# A nanobody on the helices of a RelE/ParE toxin

The starting design is a 126-residue nanobody (VHH) whose binding loops, CDR1, CDR2 and CDR3, sit against a mostly helical surface of a bacterial type II toxin-antitoxin system RelE/ParE family toxin.

Target: MRIQILDLAKEDLVAGYRFYEKQEAGLGAYFLRHLYTDIDGLAITAGTHLKPYRHFHRALSKRFPFAIFYTVEDKVVKVRAITDCCRRPSWIRRHLRGA

Starting design: EVQLVESGGGLVQPGGSLRLSCAASGFTFSENEMSWVRQAPGKGLEWIGHIVGDILIFYNPSLKSLVTISRDNSKNTLYLQMNSLRAEDTATYYCARTDPDYDGSSPYDFDGMDYWGQGTTVTVSS

A model of the two together, with the target as the first chain:
Amino acid sequence: MRIQILDLAKEDLVAGYRFYEKQEAGLGAYFLRHLYTDIDGLAITAGTHLKPYRHFHRALSKRFPFAIFYTVEDKVVKVRAITDCCRRPSWIRRHLRGA
Amino acid sequence: EVQLVESGGGLVQPGGSLRLSCAASGFTFSENEMSWVRQAPGKGLEWIGHIVGDILIFYNPSLKSLVTISRDNSKNTLYLQMNSLRAEDTATYYCARTDPDYDGSSPYDFDGMDYWGQGTTVTVSS
């Protein structure tokens, strides 16, 4: 399947990059590469993940405490949001409404 | 000590292509977000695009079909490839570094850019 990263998810990736880069130089770049590897894996695994938030599938990052929220439309995996797993469910619901 | 030097500008015919380079020194290039910005004569600044790491790229929607941003971290160089150039693309083109302490959410925010190059001028004319 083809993968499309939507604007909210791109902004989420920038926020994660900046957060980790401030903790240690190079950690932001490391975060991005691992998140892109997790996203690329959705080309094969999309549609198999649980939907804890209405219509959004949730895949967990293998190396970072982040969740990848996506939908599958016309054989396209649309990555809609990427959130820290430590966020409260109410925060995640609000964030996903902008997805 | 931070230096950004653009090059590759010049005179080009309409429909032509041009690749601009931005040579960076005085900082760890691979760890910084970078932007391309342009200014047409007598006009304000227009953001072109922004690159985070080596793979996450944002483009101005009105320019997306004309430009490609890339970087080569082994050469400390940022690139702007421009195709199908028009007279309205005549401008001075700048590269800029995002302040590593900047905590805004927008790649479009010029206030987040702490160092700018001197610019390279592109003239699109018959």

Numbering runs sequentially along each chain, not by an antibody scheme. All structures and outcomes here come from computation, not experiment.

CDR1 lies over target Y17 and A25, and its E33 forms a salt bridge with target R18. CDR2 covers target K10, V14, Y17, L32 and Y36, while its D54 pairs with target R33. CDR3 meets target R18 through Y102 and G104.

Each mutant is built on and compared with the reference, the best design so far.

## Around the target's K10–R18 helix

Basically, E33S+I57L pushes predicted binding downward. Binder E33 lies against target Y17 and R18, whereas I57 only grazes target K10. Serine cannot keep the salt bridge, a plausible cause, but the mutant has no reliable pose and the changes are not separated.

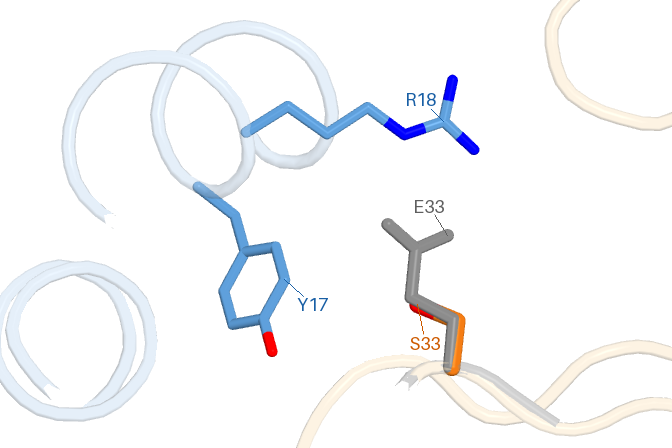
E33S laid onto the reference pose beside target Y17 and R18, with the old side chain gray, the new one orange and target residues blue. These views use one predicted model apiece and draw its polar contacts as dashes; some don't hold up in repeat predictions, and the text doesn't count them.

The F58P mutant's modelled grip on the target is looser than before. The binder's phenylalanine rests on target K10 and V14. The mutant cannot be placed with confidence, but proline has little reach and restricts the backbone, so it may distort this end of CDR2.

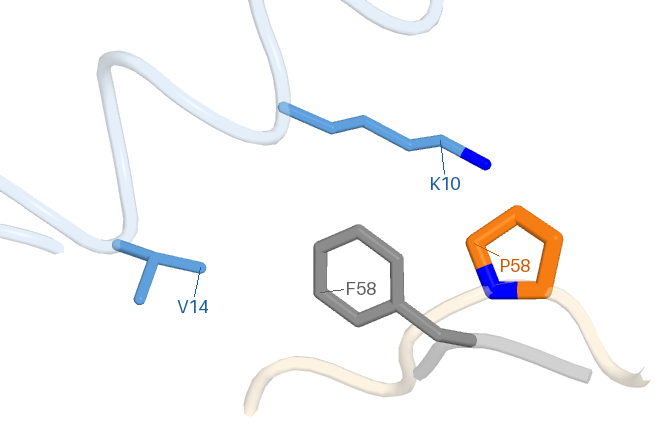
F58P overlaid on the reference pose, with target K10 and V14.

Mutant E33L gives a predicted loss of affinity. Its contacts are uncertain, but leucine offers nonpolar bulk without the charge that pairs with target R18. This single change suggests that the binder's glutamate does more than fill space.

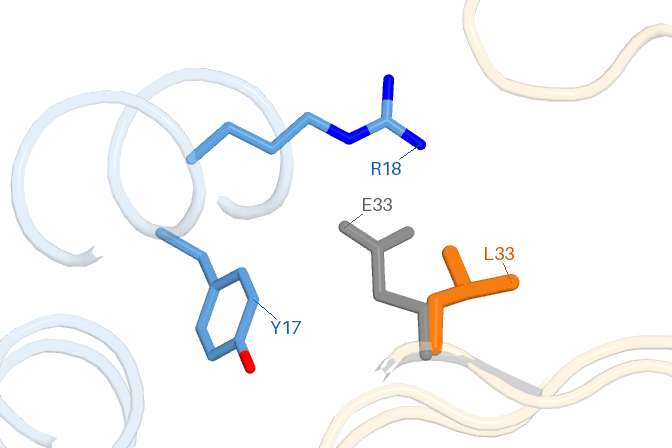
E33L overlaid on the reference pose, with target Y17 and R18.

Here's what T98S does to this binder: it lowers predicted affinity. Binder T98 only brushes target R18, and serine removes just a methyl group. With no dependable pose for the mutant, the contacts do not explain the loss.

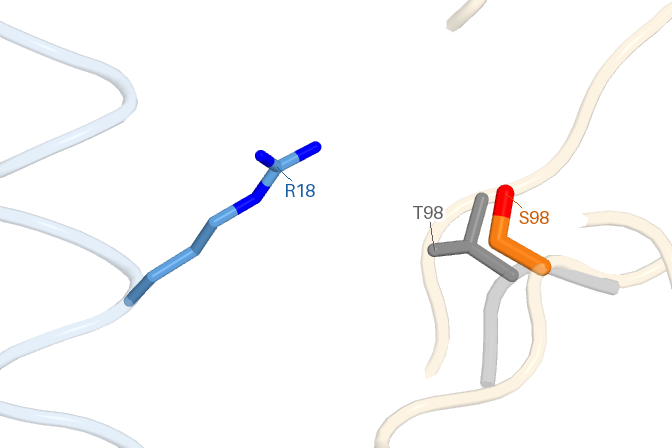
T98S beside target R18.

The binder is changed by V52L+Y102P, and what follows is impaired binding in the model. Binder V52 sits on target Y17, and Y102 lies along target R18. The new contacts are unresolved: leucine might fit poorly, or proline might cost CDR3 its aromatic contact and shape.

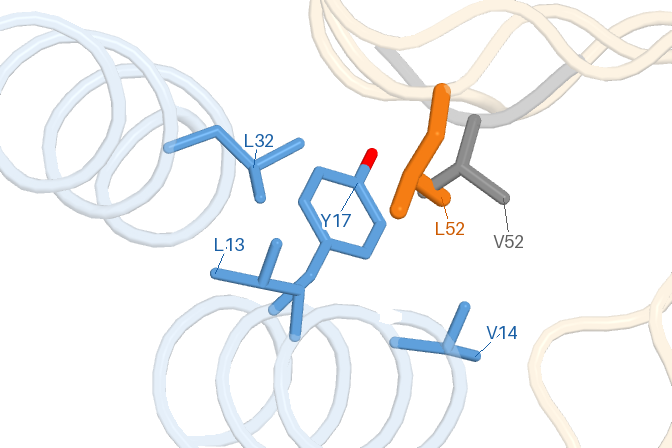
V52L among target L13, V14, Y17 and L32.

Basically, E31L+V52I leaves predicted binding about where it was, so neither change is kept. Binder E31 touches target A25 near the like-charged target E21. Leucine should remove that repulsion, while isoleucine adds bulk beside target Y17. Without a trustworthy pose, the changes could be individually neutral or could cancel.

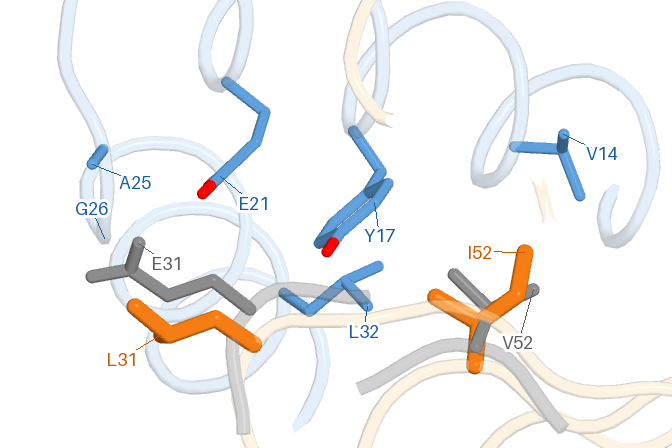
E31L+V52I with target V14, Y17, E21, A25, G26 and L32.

The S105E mutant's predicted hold is looser than the reference's. Binder S105 makes only glancing contact with target R18, and the glutamate's placement is uncertain. An acid near arginine looks attractive, but binder E33 already pairs with that residue, so another may add repulsion or crowding.

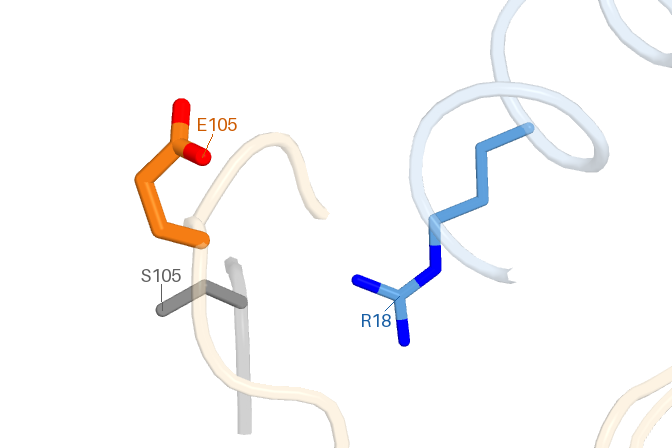
S105E beside target R18.

## The target's L32 patch and A25–G26 loop

Mutant L56G brings a drop in computed affinity. Binder L56 nestles against target K10 and L32. No clear pose emerges for the mutant, but glycine has no side chain, so it probably gives up that packing and makes CDR2 more flexible.

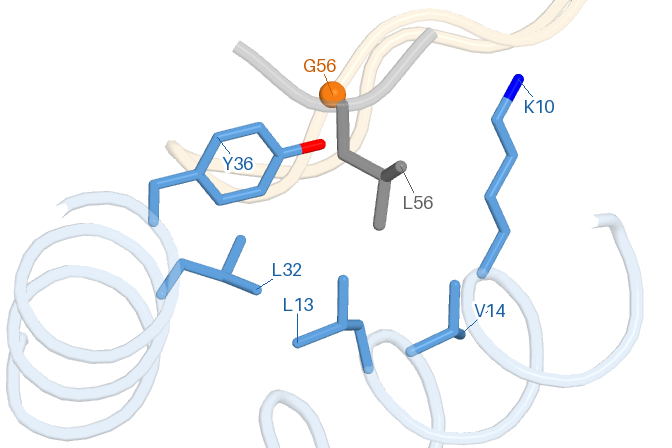
L56G overlaid on the reference pose, with target K10, L13, V14, L32 and Y36.

Here's what E31Y+D103N does: it raises predicted affinity, and this mutant becomes the reference. Binder Y31 keeps the backbone hydrogen bond to target Y17 and covers target G26 as well as A25. A neutral ring plausibly suits these small loop residues and avoids repelling target E21. Binder N103, like the aspartate, hardly reaches target K22, while binder L56 gains contact with target V14. This pair alone cannot assign credit.

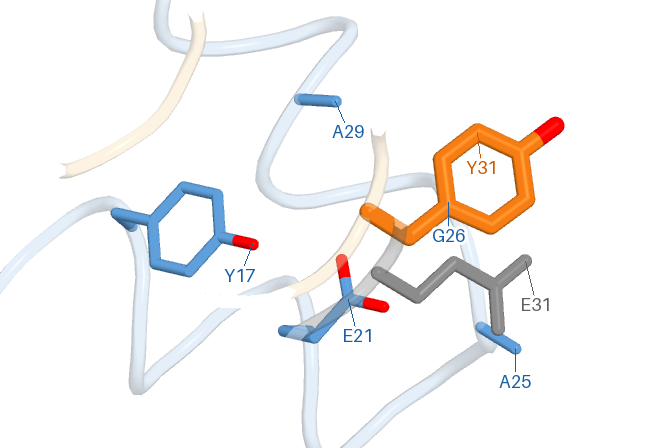
E31Y with target Y17, E21, A25, G26 and A29.

Changing the binder by V52I+F58E has roughly no net effect on predicted binding, and the reference stays. Binder I52 reaches target V14 and L32 in addition to Y17, while E58 keeps target K10 but leaves V14. Binder H50 picks up target V14, but E33 loses its packing against target R18, as does L56 against target K10. These gains and losses may balance.

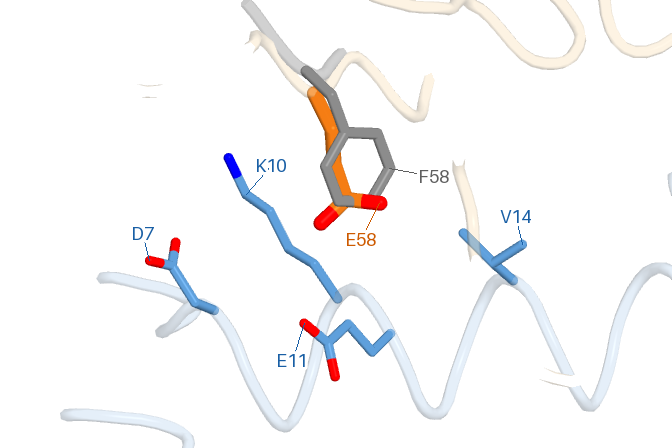
F58E with target D7, K10, E11 and V14.

Basically, L56W pushes predicted binding far downward. In the reference, binder L56 fits among target K10, L13, V14 and L32. The mutant has no convincing pose, and tryptophan is probably too large. Together with the glycine result, this points to a site suited to a medium-sized nonpolar side chain.

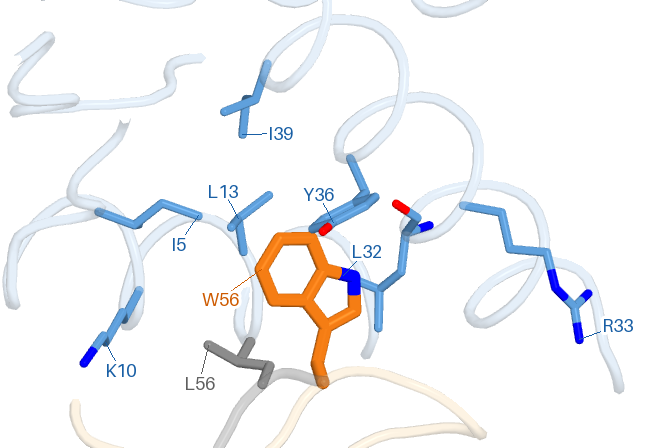
L56W among target I5, K10, L13, L32, R33, Y36 and I39.

## CDR1 and CDR3 along target Y17–K22

The N103D mutant's computed grip is about as tight as before, so N103 stays. Either residue only skims target K22, and binder L56 loses its contact with target V14 at no evident cost. Because this mutant is the starting design plus E31Y alone, it points to the tyrosine as the source of the earlier gain.

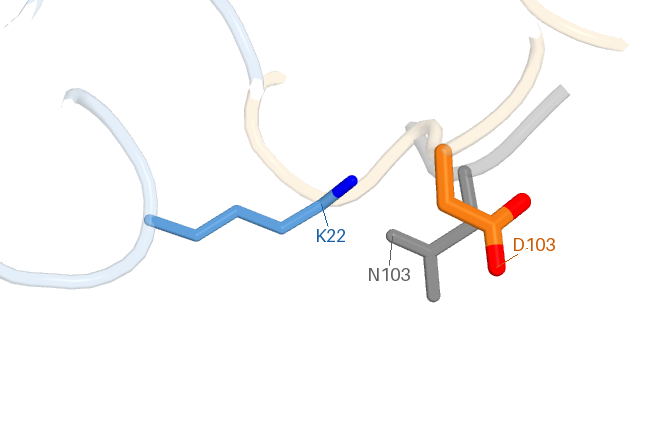
N103D beside target K22.

Mutant Y31E+N32W gives a large predicted loss of affinity. It removes the ring from target A25 and G26, restores an acid near target E21, and puts a bulky residue where binder N32 scarcely meets target Y17. The new arrangement is uncertain. Losing the tyrosine probably hurts, and tryptophan may add crowding.

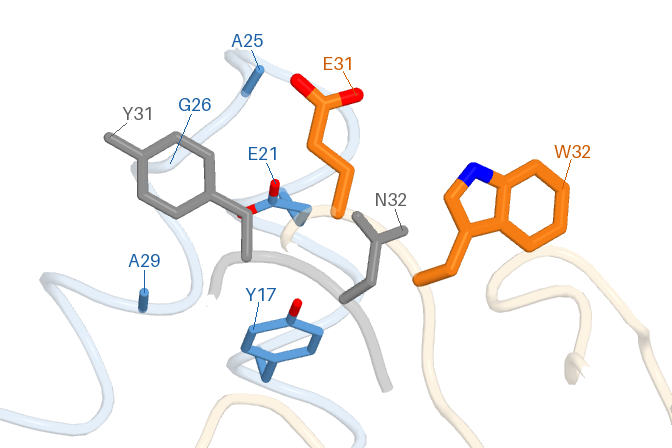
Y31E+N32W with target Y17, E21, A25, G26 and A29.

Here's what E33I+S106W does: it sharply lowers expected affinity. Both positions engage target R18, binder E33 through its salt bridge and S106 through a backbone hydrogen bond. The mutant cannot be reliably positioned. Isoleucine lacks the charge, as serine and leucine do, and tryptophan may also disturb CDR3.

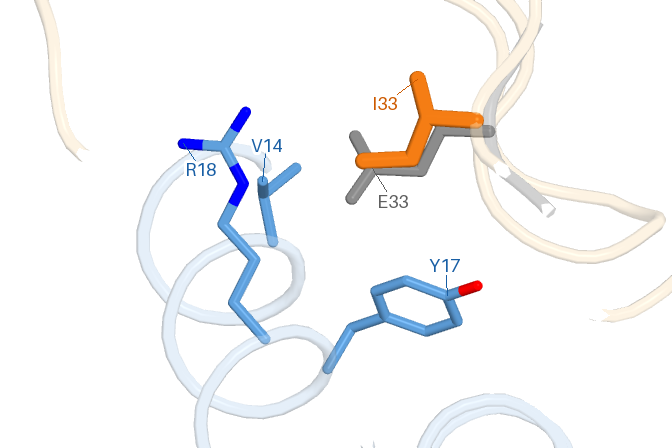
E33I with target V14, Y17 and R18.

## CDR2 and CDR1 beside target K10 and Y17

The binder is changed by F58Q, and enhanced predicted binding follows, making this the reference. Binder Q58 stays on target K10 and gives up V14. Binder H50 now meets target V14, V52 reaches target L32, and E33 gains a backbone hydrogen bond to target Y17. In exchange, E33 loses packing against target Y17 and R18, and L56 against target K10.

Glutamine may suit this charged edge because it is polar, spares the backbone proline's constraint and brings no negative charge toward target D7 and E11. The comparison with glutamate is imperfect, since that mutant also carries V52I.

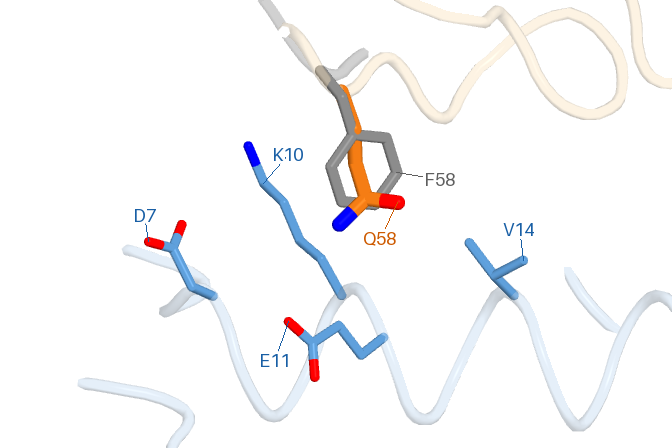
F58Q with target D7, K10, E11 and V14.

Basically, N32S pushes predicted binding upward, and the change joins the reference. Both side chains only graze target Y17, so the benefit may be indirect, with the smaller serine letting its neighbours settle. Binder E33 regains packing against target Y17 and P107 gains a backbone hydrogen bond to target R18, while binder I55 loses contact with target L32.

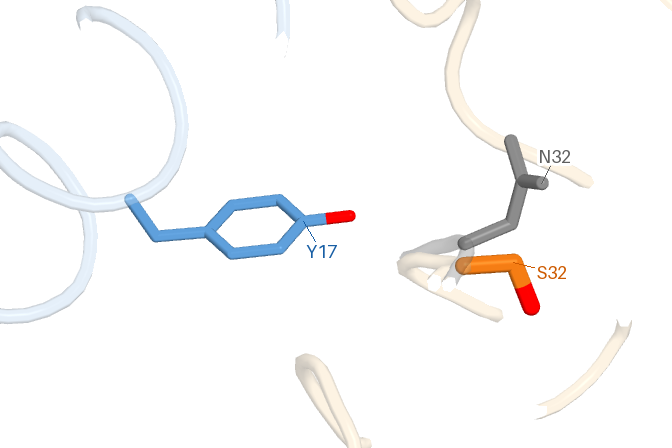
N32S beside target Y17.

The G53M mutant's modelled grip is far looser than before. Binder G53 lies just within reach of target Y17 and L32, and no credible pose is found with methionine. There may be no room for a long side chain, or the loop may need glycine's backbone freedom.

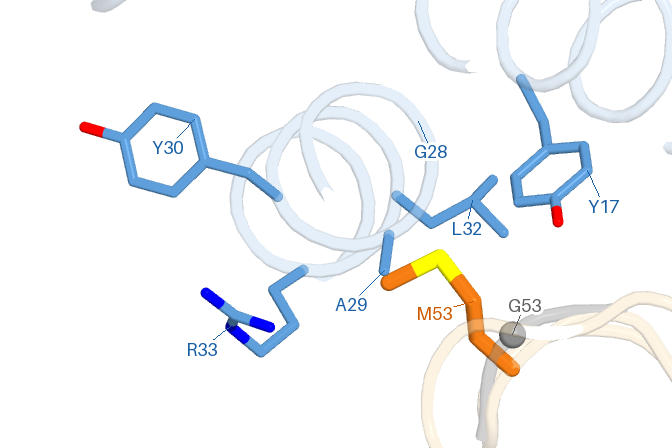
G53M overlaid on the reference pose, with target Y17, G28, A29, Y30, L32 and R33.

## The interface as a whole

The best design carries E31Y+N32S+F58Q+D103N. Its predicted binding ranks far above the starting design's, and its modelled interface is moderately confident.

Final design: EVQLVESGGGLVQPGGSLRLSCAASGFTFSYSEMSWVRQAPGKGLEWIGHIVGDILIQYNPSLKSLVTISRDNSKNTLYLQMNSLRAEDTATYYCARTDPDYNGSSPYDFDGMDYWGQGTTVTVSS

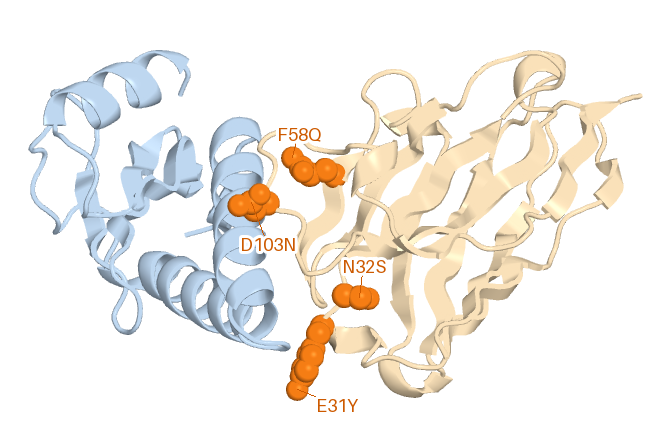
The final complex, with the target pale blue, the binder pale orange and side chains that differ from the start as orange spheres.

The predictions favor a binder that surrounds target R18 and covers the nonpolar surface formed by target L13, V14, Y17 and L32. Binder E33 supplies the complementary charge, while Y102 lies along the arginine and G104, S106 and P107 make backbone hydrogen bonds to it. Binder H50, V52 and a medium-sized nonpolar residue at 56 cover the patch, with I55 on target Y36.

At the binder's edges, the predictions favor tyrosine at 31 over the target's loop, a small serine at 32 and a neutral, polar glutamine at 58 beside target K10. Position 103 accepts asparagine or aspartate. They disfavor removing the acid at 33, glycine or tryptophan at 56, proline at 58, a long side chain at 53, serine at 98 and an extra acid at 105.